# Reshaping a nanobody against a TfoX N-terminal domain-containing protein

Our target was a TfoX N-terminal domain-containing protein from Microbacteriaceae: MTDSPSVAFDLLTTQLLDDPDLDVSVTVTGLHVRGRLFAYLDDDALVVDLPRSRAADLVERGVAAPVVAGRAEPKGSWVSIADAEDWPELASEAHQFVGEPAVGMDS

Our starting binder was a nanobody of 116 residues: QLQLVESGGGLVQAGGSMRLSCAASGSTFFLLAGWHRQAPGKQRELVAAIAVDDTYYDDSVKGRFTISRDNTKNTVYLQMNSLKVEDTAVYYCARGQPGDSDFDYWGQGTQVTVSS

Backbone model:
Amino acid sequence: MTDSPSVAFDLLTTQLLDDPDLDVSVTVTGLHVRGRLFAYLDDDALVVDLPRSRAADLVERGVAAPVVAGRAEPKGSWVSIADAEDWPELASEAHQFVGEPAVGMDS
Amino acid sequence: QLQLVESGGGLVQAGGSMRLSCAASGSTFFLLAGWHRQAPGKQRELVAAIAVDDTYYDDSVKGRFTISRDNTKNTVYLQMNSLKVEDTAVYYCARGQPGDSDFDYWGQGTQVTVSS
Repeated sequence: MTDSPSVAFDLLTTQLLDDPDLDVSVTVTGLHVRGRLFAYLDDDALVVDLPRSRAADLVERGVAAPVVAGRAEPKGSWVSIADAEDWPELASEAHQFVGEPAVGMDS
Repeated sequence: QLQLVESGGGLVQAGGSMRLSCAASGSTFFLLAGWHRQAPGKQRELVAAIAVDDTYYDDSVKGRFTISRDNTKNTVYLQMNSLKVEDTAVYYCARGQPGDSDFDYWGQGTQVTVSS
């Protein structure tokens, strides 16, 4: 017996909010770090903003599906994750990726 | 198991005020809560929503209704002022998820009747 997607999302969000150093905020549109959207629930799947190469690899392996138009401009690429067992790790990756300040190097 | 219990509905004269409450049990966390209403012969419509860090109001109630929460009581409120006959409806408390337009847990509803 597995929890519904909404319960799994609740647990994920609660874990993120339990650590105030993570600077996570929750709005009607989704989960933000330092004001930038990094994750949201859509159609029973977690949508996350990941580095383009990571997102492409997850899609190639069948772990994620591509998302063409997300709820905001992504830093990398939006991908959709249907299996809730993958959500804690991938949300943490998205949080870290999106929350990193822009490096002063001209990349 | 999450349960939502509304209270505070009833009969009020136009121009009056009423406060609805929605208490959650079974889960201690509201990520996104909302109040919907359904008038006779109409579809259920979202009236107001509150997330952890922002709120939303339908244009028909802006300036008259205020959604709020008390996290220590796991309770969401709808303060309704300057009530109109058109606000007559069954009001439902609901819980949803950030980014998702569908709410997945619903209360039983409470009748609000505004008399002229």

The site on the target took in helical residues between P5 and L17, strand residues S25–T27, G30, L31, L41 and D42, and loop residues S4, V28, D43, D44 and R71. Numbering runs sequentially along each chain, with no antibody scheme. All the structures and outcomes were computed rather than measured.

Each mutant was built on, and compared with, the best design so far, which we will call the current lead. At first that was the starting nanobody, which could not be placed reliably on the target.

## A51→Y/D54→Y/P98→D

With A51→Y/D54→Y/P98→D, predicted binding went down. The mutant put two aromatic rings in CDR2 and an acid in CDR3. Neither it nor the start had a dependable pose, so contacts could not explain the decline.

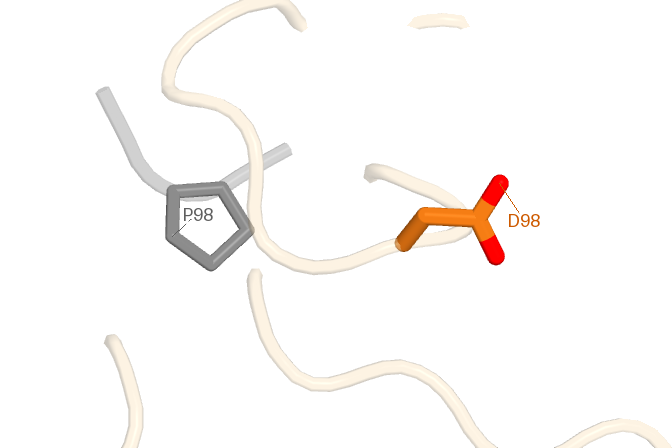
P98→D, with the old binder laid onto the new pose and no target residue near enough to draw; close-ups show old side chains in gray, new ones in orange and target residues in blue. The close-ups each come from a single predicted structure, whose polar contacts are dashed; the text counts only contacts that most of the models share.

## A51→V

Once A51→V was made, the modelled interaction was undermined. This CDR2 position may have had little room for a branched side chain, although the placement was still too uncertain to tell. The start remained the current lead.

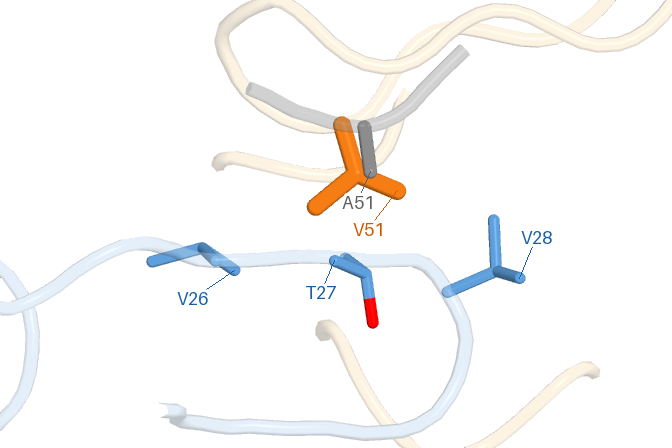
A51→V beside target V26, T27 and V28.

## L32→R

L32→R was predicted to stabilize the complex. Trading a CDR1 leucine for a long, positively charged side chain gave a credible pose. Yet the arginine only grazed target V28, too little contact to explain the gain. This mutant became the current lead.

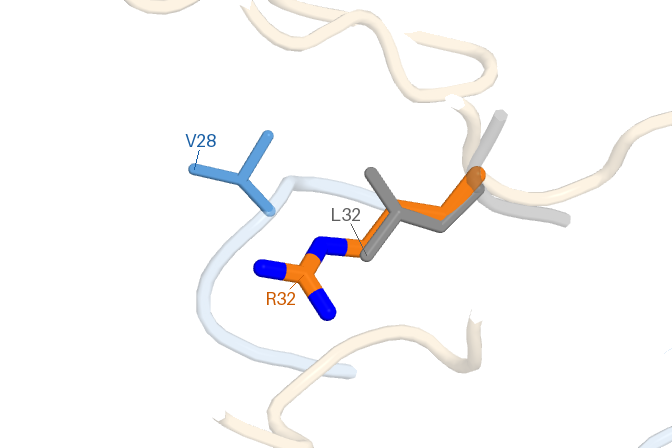
L32→R beside target V28.

## V52→I/D104→E

According to the prediction, V52→I/D104→E bound better than the current lead. Each side chain grew by one carbon. In CDR2, I52 kept valine's packing and backbone hydrogen bond with target V26. In CDR3, E104 merely brushed target S6, to which aspartate had hydrogen-bonded. These contacts offered no clear reason for the improvement, and both substitutions were carried forward.

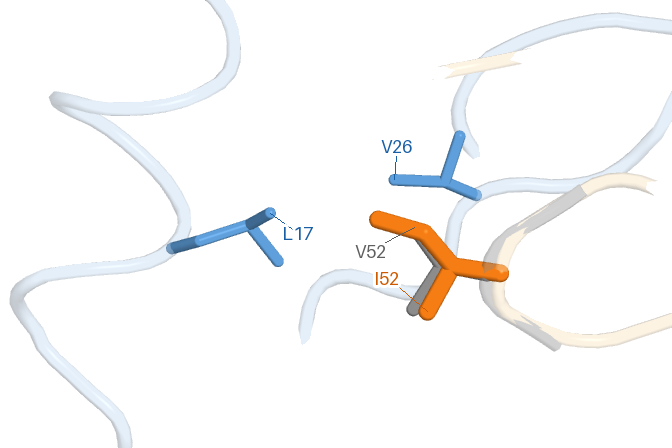
V52→I with target L17 and V26.

## P98→L

In the modelled complex, P98→L bound about as favorably as the current lead. The CDR3 proline had scarcely reached target V28. Leucine rested against it, and its backbone hydrogen-bonded to target V28 and R71, while binder Q97 gained a bond to the backbone of target L41. Extra contacts, then, did not guarantee a better result, and the substitution was dropped.

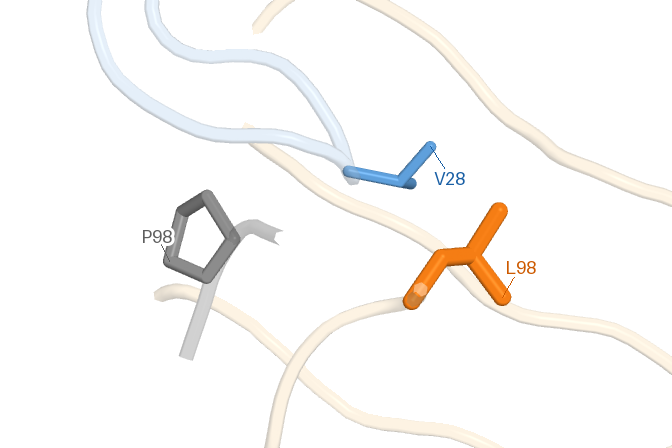
P98→L near target V28, with the old binder laid onto the new pose.

## A49→I/D53→N/Y56→S

With A49→I/D53→N/Y56→S, predicted binding fell sharply. In CDR2, D53 had lain against target S25 and V26 and bonded to the V26 backbone, while Y56 had leaned on target V28 and A49 had grazed it. The mutant had no reliable placement. Added bulk, lost charge or the missing ring could each have contributed, and none was kept.

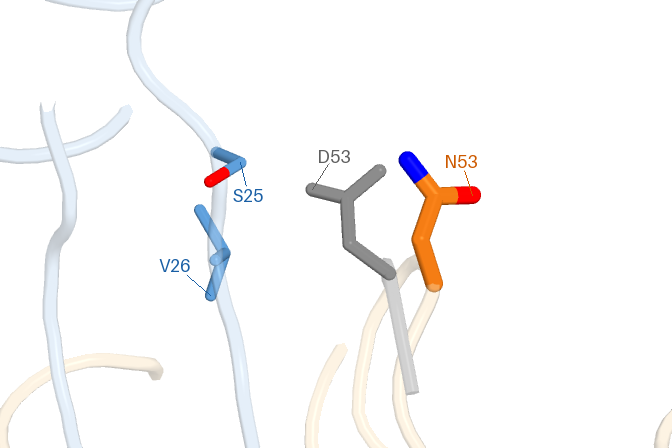
D53→N near target S25 and V26, with the mutant laid onto the earlier pose.

## Y56→K/Q97→S/F103→W

Once Y56→K/Q97→S/F103→W was made, the computed interaction was strengthened. K56 preserved the packing against target V28, as lysine's hydrocarbon stem can. S97 kept glutamine's contact with target L41, added packing against F9, and hydrogen-bonded to D10 and the S6 backbone. Neither aromatic residue at binder position 103 touched the target consistently.

Elsewhere, binder A49 settled against target V28, binder D100 met target L41, and binder S101 bonded to target D42. The small serine may have let CDR3 sit closer, but it was never tested alone. This mutant became the current lead.

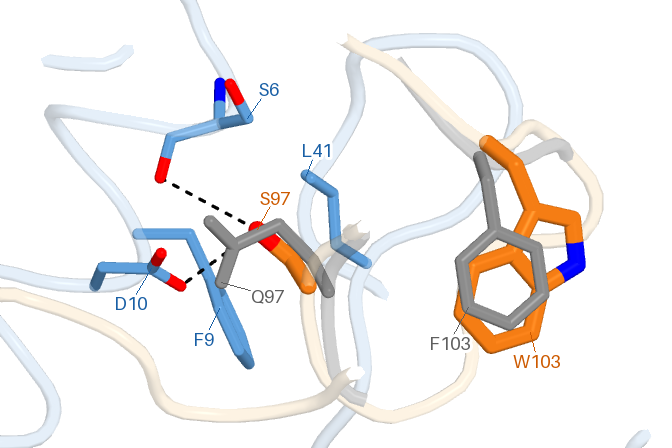
Q97→S/F103→W with target S6, F9, D10 and L41.

## D54→L/G99→Q

D54→L/G99→Q greatly destabilized the predicted complex. In CDR2, D54 had packed against target T27 and V28 and bonded to the V28 backbone; leucine made no lasting contact. In CDR3, Q99 exchanged glycine's backbone bonds to target V28 and R71 for contacts with L41, D43 and D44. The pose shifted, and although CDR1 picked up target V7 and T14, binder R32 and A49 let go of target V28. Loosening the hold on that valine plausibly outweighed the gains, and the current lead stayed.

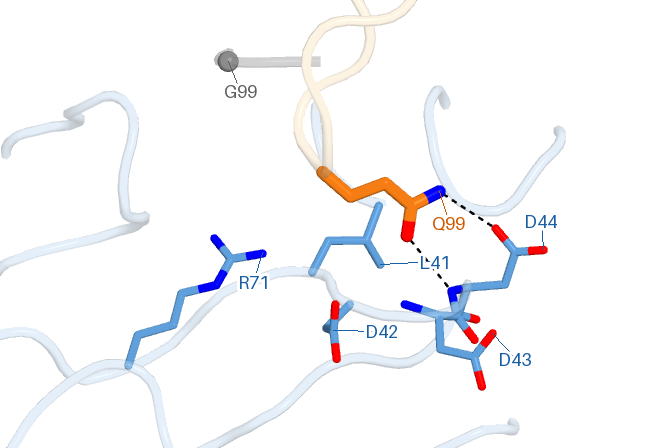
G99→Q with target L41–D44 and R71, the old binder laid onto the new pose.

## F29→I/I52→V/P98→L

By prediction, F29→I/I52→V/P98→L bound worse than the current lead. In CDR1, I29 reached target T14 where phenylalanine had lacked a stable partner, and V52 kept the contacts with target V26. But by now P98 sat against target F9, V26 and G30, with a backbone bond to L41, and leucine touched only V28. The binder moved, and its R32 left target V28 for F9 and D10. Losing the proline's fit was a possible cause, and the mutant was set aside.

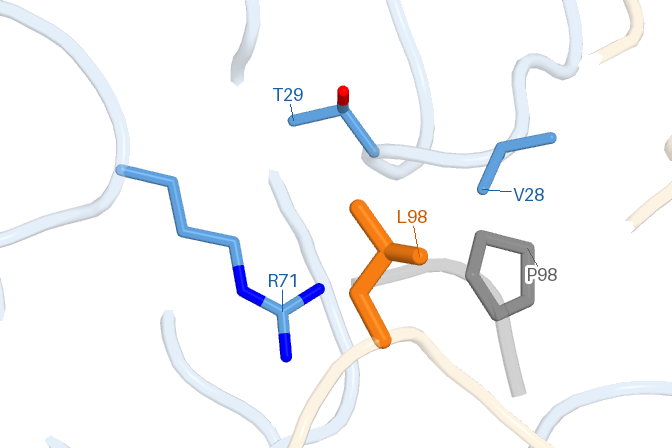
P98→L with target V28, T29 and R71, the old binder laid onto the new pose.

## I52→R/S101→K

In the modelled complex, I52→R/S101→K bound far less favorably than the current lead. Long, positive side chains replaced both the isoleucine against target V26 and the serine bonded to target D42, and no trustworthy pose remained. Arginine may have suited the hydrophobic contact poorly, but its effect could not be separated from the lysine's. Neither was retained.

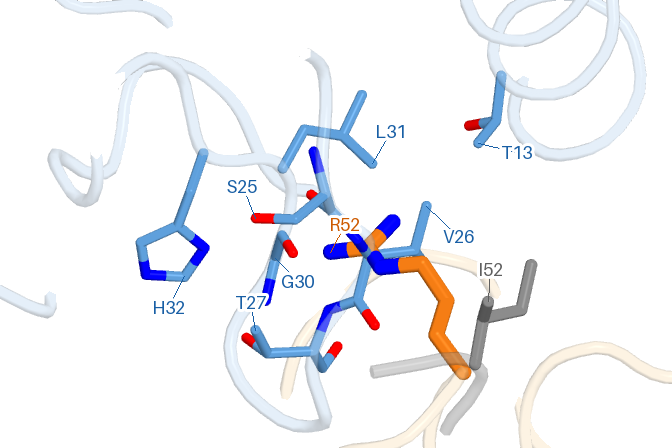
I52→R near target T13, S25–T27 and G30–H32, with the mutant laid onto the earlier pose.

## P98→M

With P98→M, predicted binding dropped steeply. Methionine touched only target V28, giving up proline's contacts with F9, V26, G30 and L41. Binder R32 also lost target V28, and binder S97 lost its bond to target S6. This time one substitution was responsible, suggesting that a long hydrophobic side chain could not support this arrangement of CDR3. The current lead stood.

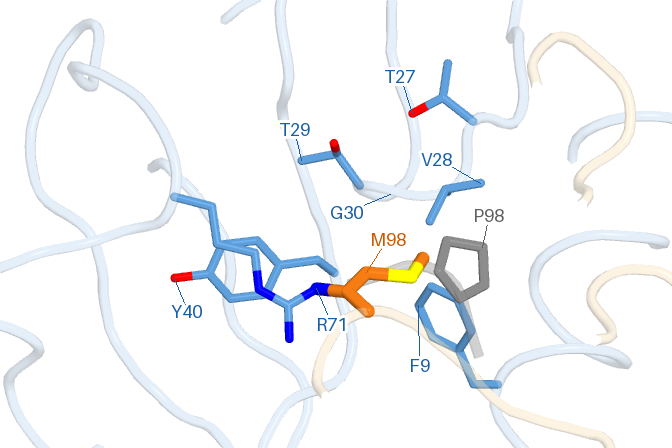
P98→M among target F9, T27–G30, Y40 and R71, the old binder laid onto the new pose.

## R95→I/P98→N

Once R95→I/P98→N was made, the predicted interaction was strengthened. In CDR3, I95 gave up arginine's salt bridge to target D10 and found no regular partner. The pose shifted, and binder R32 took over that bridge while trading its bond to the target's V28 backbone for one to T27. Binder L31 also bonded to target D10 through its backbone.

N98 left proline's hydrophobic patch, packed against target L41 and hydrogen-bonded with D43 and D44, a polar loop suited to a small amide. These gains apparently outweighed binder S97's loss of target F9 and the S6 backbone, although neither substitution was isolated. This mutant became the current lead.

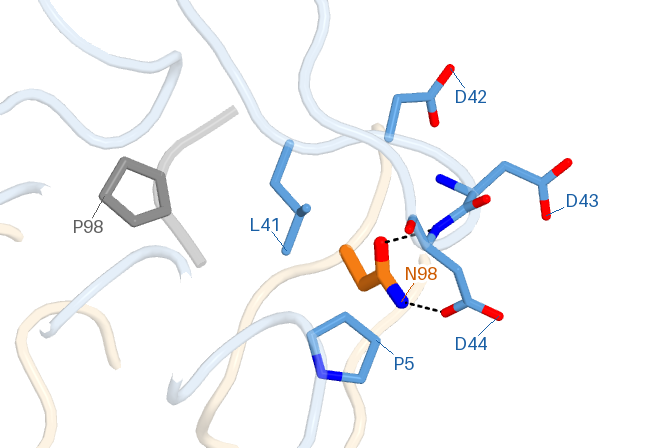
P98→N with target P5 and L41–D44, the old binder laid onto the new pose.

## I52→V/E104→T

I52→V/E104→T was predicted to destabilize the complex severely. V52 still touched target V26 but lost the backbone bond. E104 had by now bonded to target S4 and S6, including the S6 backbone, whereas the shorter, neutral threonine reached only S6. Binder N98 slipped from target D43 toward L41 and R71, and binder L31 lost its bond to target D10. Either substitution could have started this rearrangement, and both were dropped.

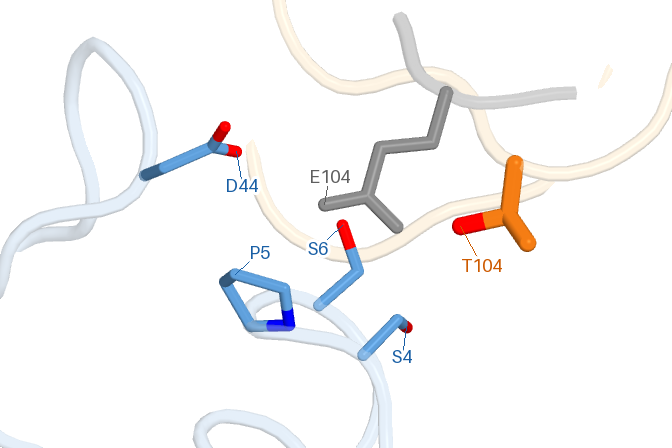
E104→T with target S4, P5, S6 and D44.

## I52→M/E104→G

According to the prediction, I52→M/E104→G bound far worse than the current lead. M52 preserved the contacts with target V26 and added L17, but G104 hardly reached target S4 and S6. Binder R32 gained target F9 but lost V28 and G30, and binder D102 came near the like-charged target D44. The missing glutamate seemed the likelier cause, though that remained an inference. The mutant was not kept.

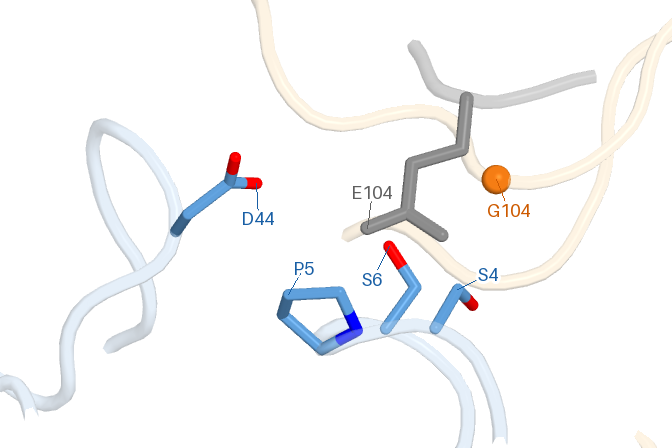
E104→G with target S4, P5, S6 and D44.

## R32→Y/E104→D

In the modelled complex, R32→Y/E104→D bound much less favorably than the current lead. Tyrosine lay against target V26 and V28 but lacked arginine's salt bridge to D10 and its bonds to the T27 and G30 backbones. D104 kept the negative charge but bonded only to target S6, suggesting that reach mattered. Both positions lost polar contacts, so neither could be singled out, and the current lead stayed.

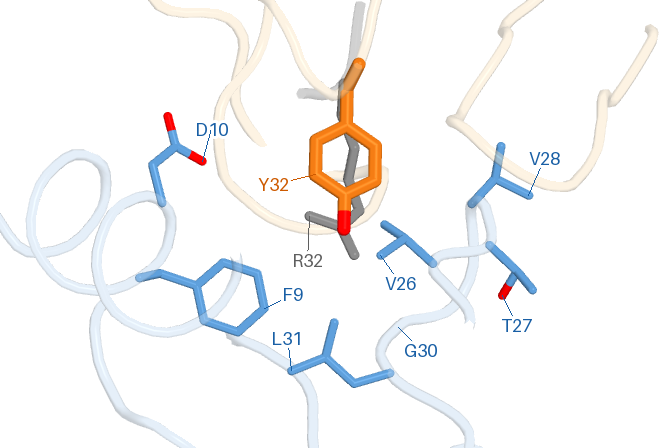
R32→Y with target F9, D10, V26–V28, G30 and L31.

## G96→R/G99→E

With G96→R/G99→E, predicted binding went far down. These CDR3 glycines had only skimmed the target, G96 at S6 and G99 at L41, D42 and R71. Even so, the mutant could not be placed with confidence and was discarded. Glycine may have supplied clearance or backbone freedom that large, charged residues could not.

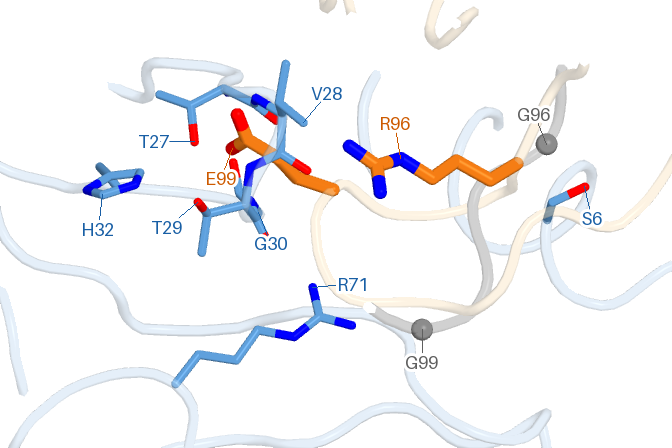
G96→R/G99→E near target S6, T27–G30, H32 and R71, with the mutant laid onto the earlier pose.

## The final design and what the predictions favored

The best design overall was the mutant that added R95→I/P98→N, and its predicted binding was far better than the start's. It carried L32→R/V52→I/Y56→K/R95→I/Q97→S/P98→N/F103→W/D104→E and had a confidently modelled interface.

Its sequence was: QLQLVESGGGLVQAGGSMRLSCAASGSTFFLRAGWHRQAPGKQRELVAAIAIDDTKYDDSVKGRFTISRDNTKNTVYLQMNSLKVEDTAVYYCAIGSNGDSDWEYWGQGTQVTVSS

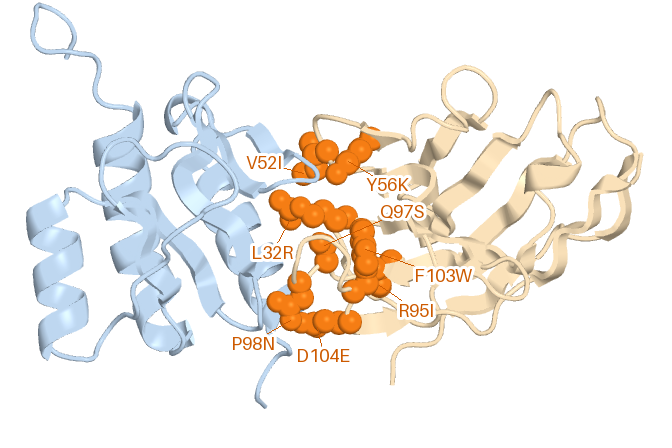
The final complex, with the target in pale blue, the binder in pale orange and side chains that differ from the start as orange spheres.

So what did this target want? In CDR1, the predictions favored arginine at 32, the only substitution to improve the design alone. In the final pose it linked target D10 with the T27 and G30 backbones, while binder F29 and L31 covered the target's helix.

In CDR2, they favored backbone pairing with target V26 through a hydrophobic I52 and a polar D53. Small residues at 49 and 51, together with D54 and K56, enclosed target T27 and V28.

In CDR3, they favored well-placed polar groups: N98, introduced with I95, against target D43 and D44; D100 in a salt bridge with target R71; and E104 reaching target S4 and S6, despite lying near the acidic D44.

Most mutants combined substitutions, so the warnings are tentative. The predictions favored avoiding extra bulk at binder position 51, long hydrophobic residues at 98, large replacements for the glycines at 96 and 99, and side chains shorter than glutamate at 104.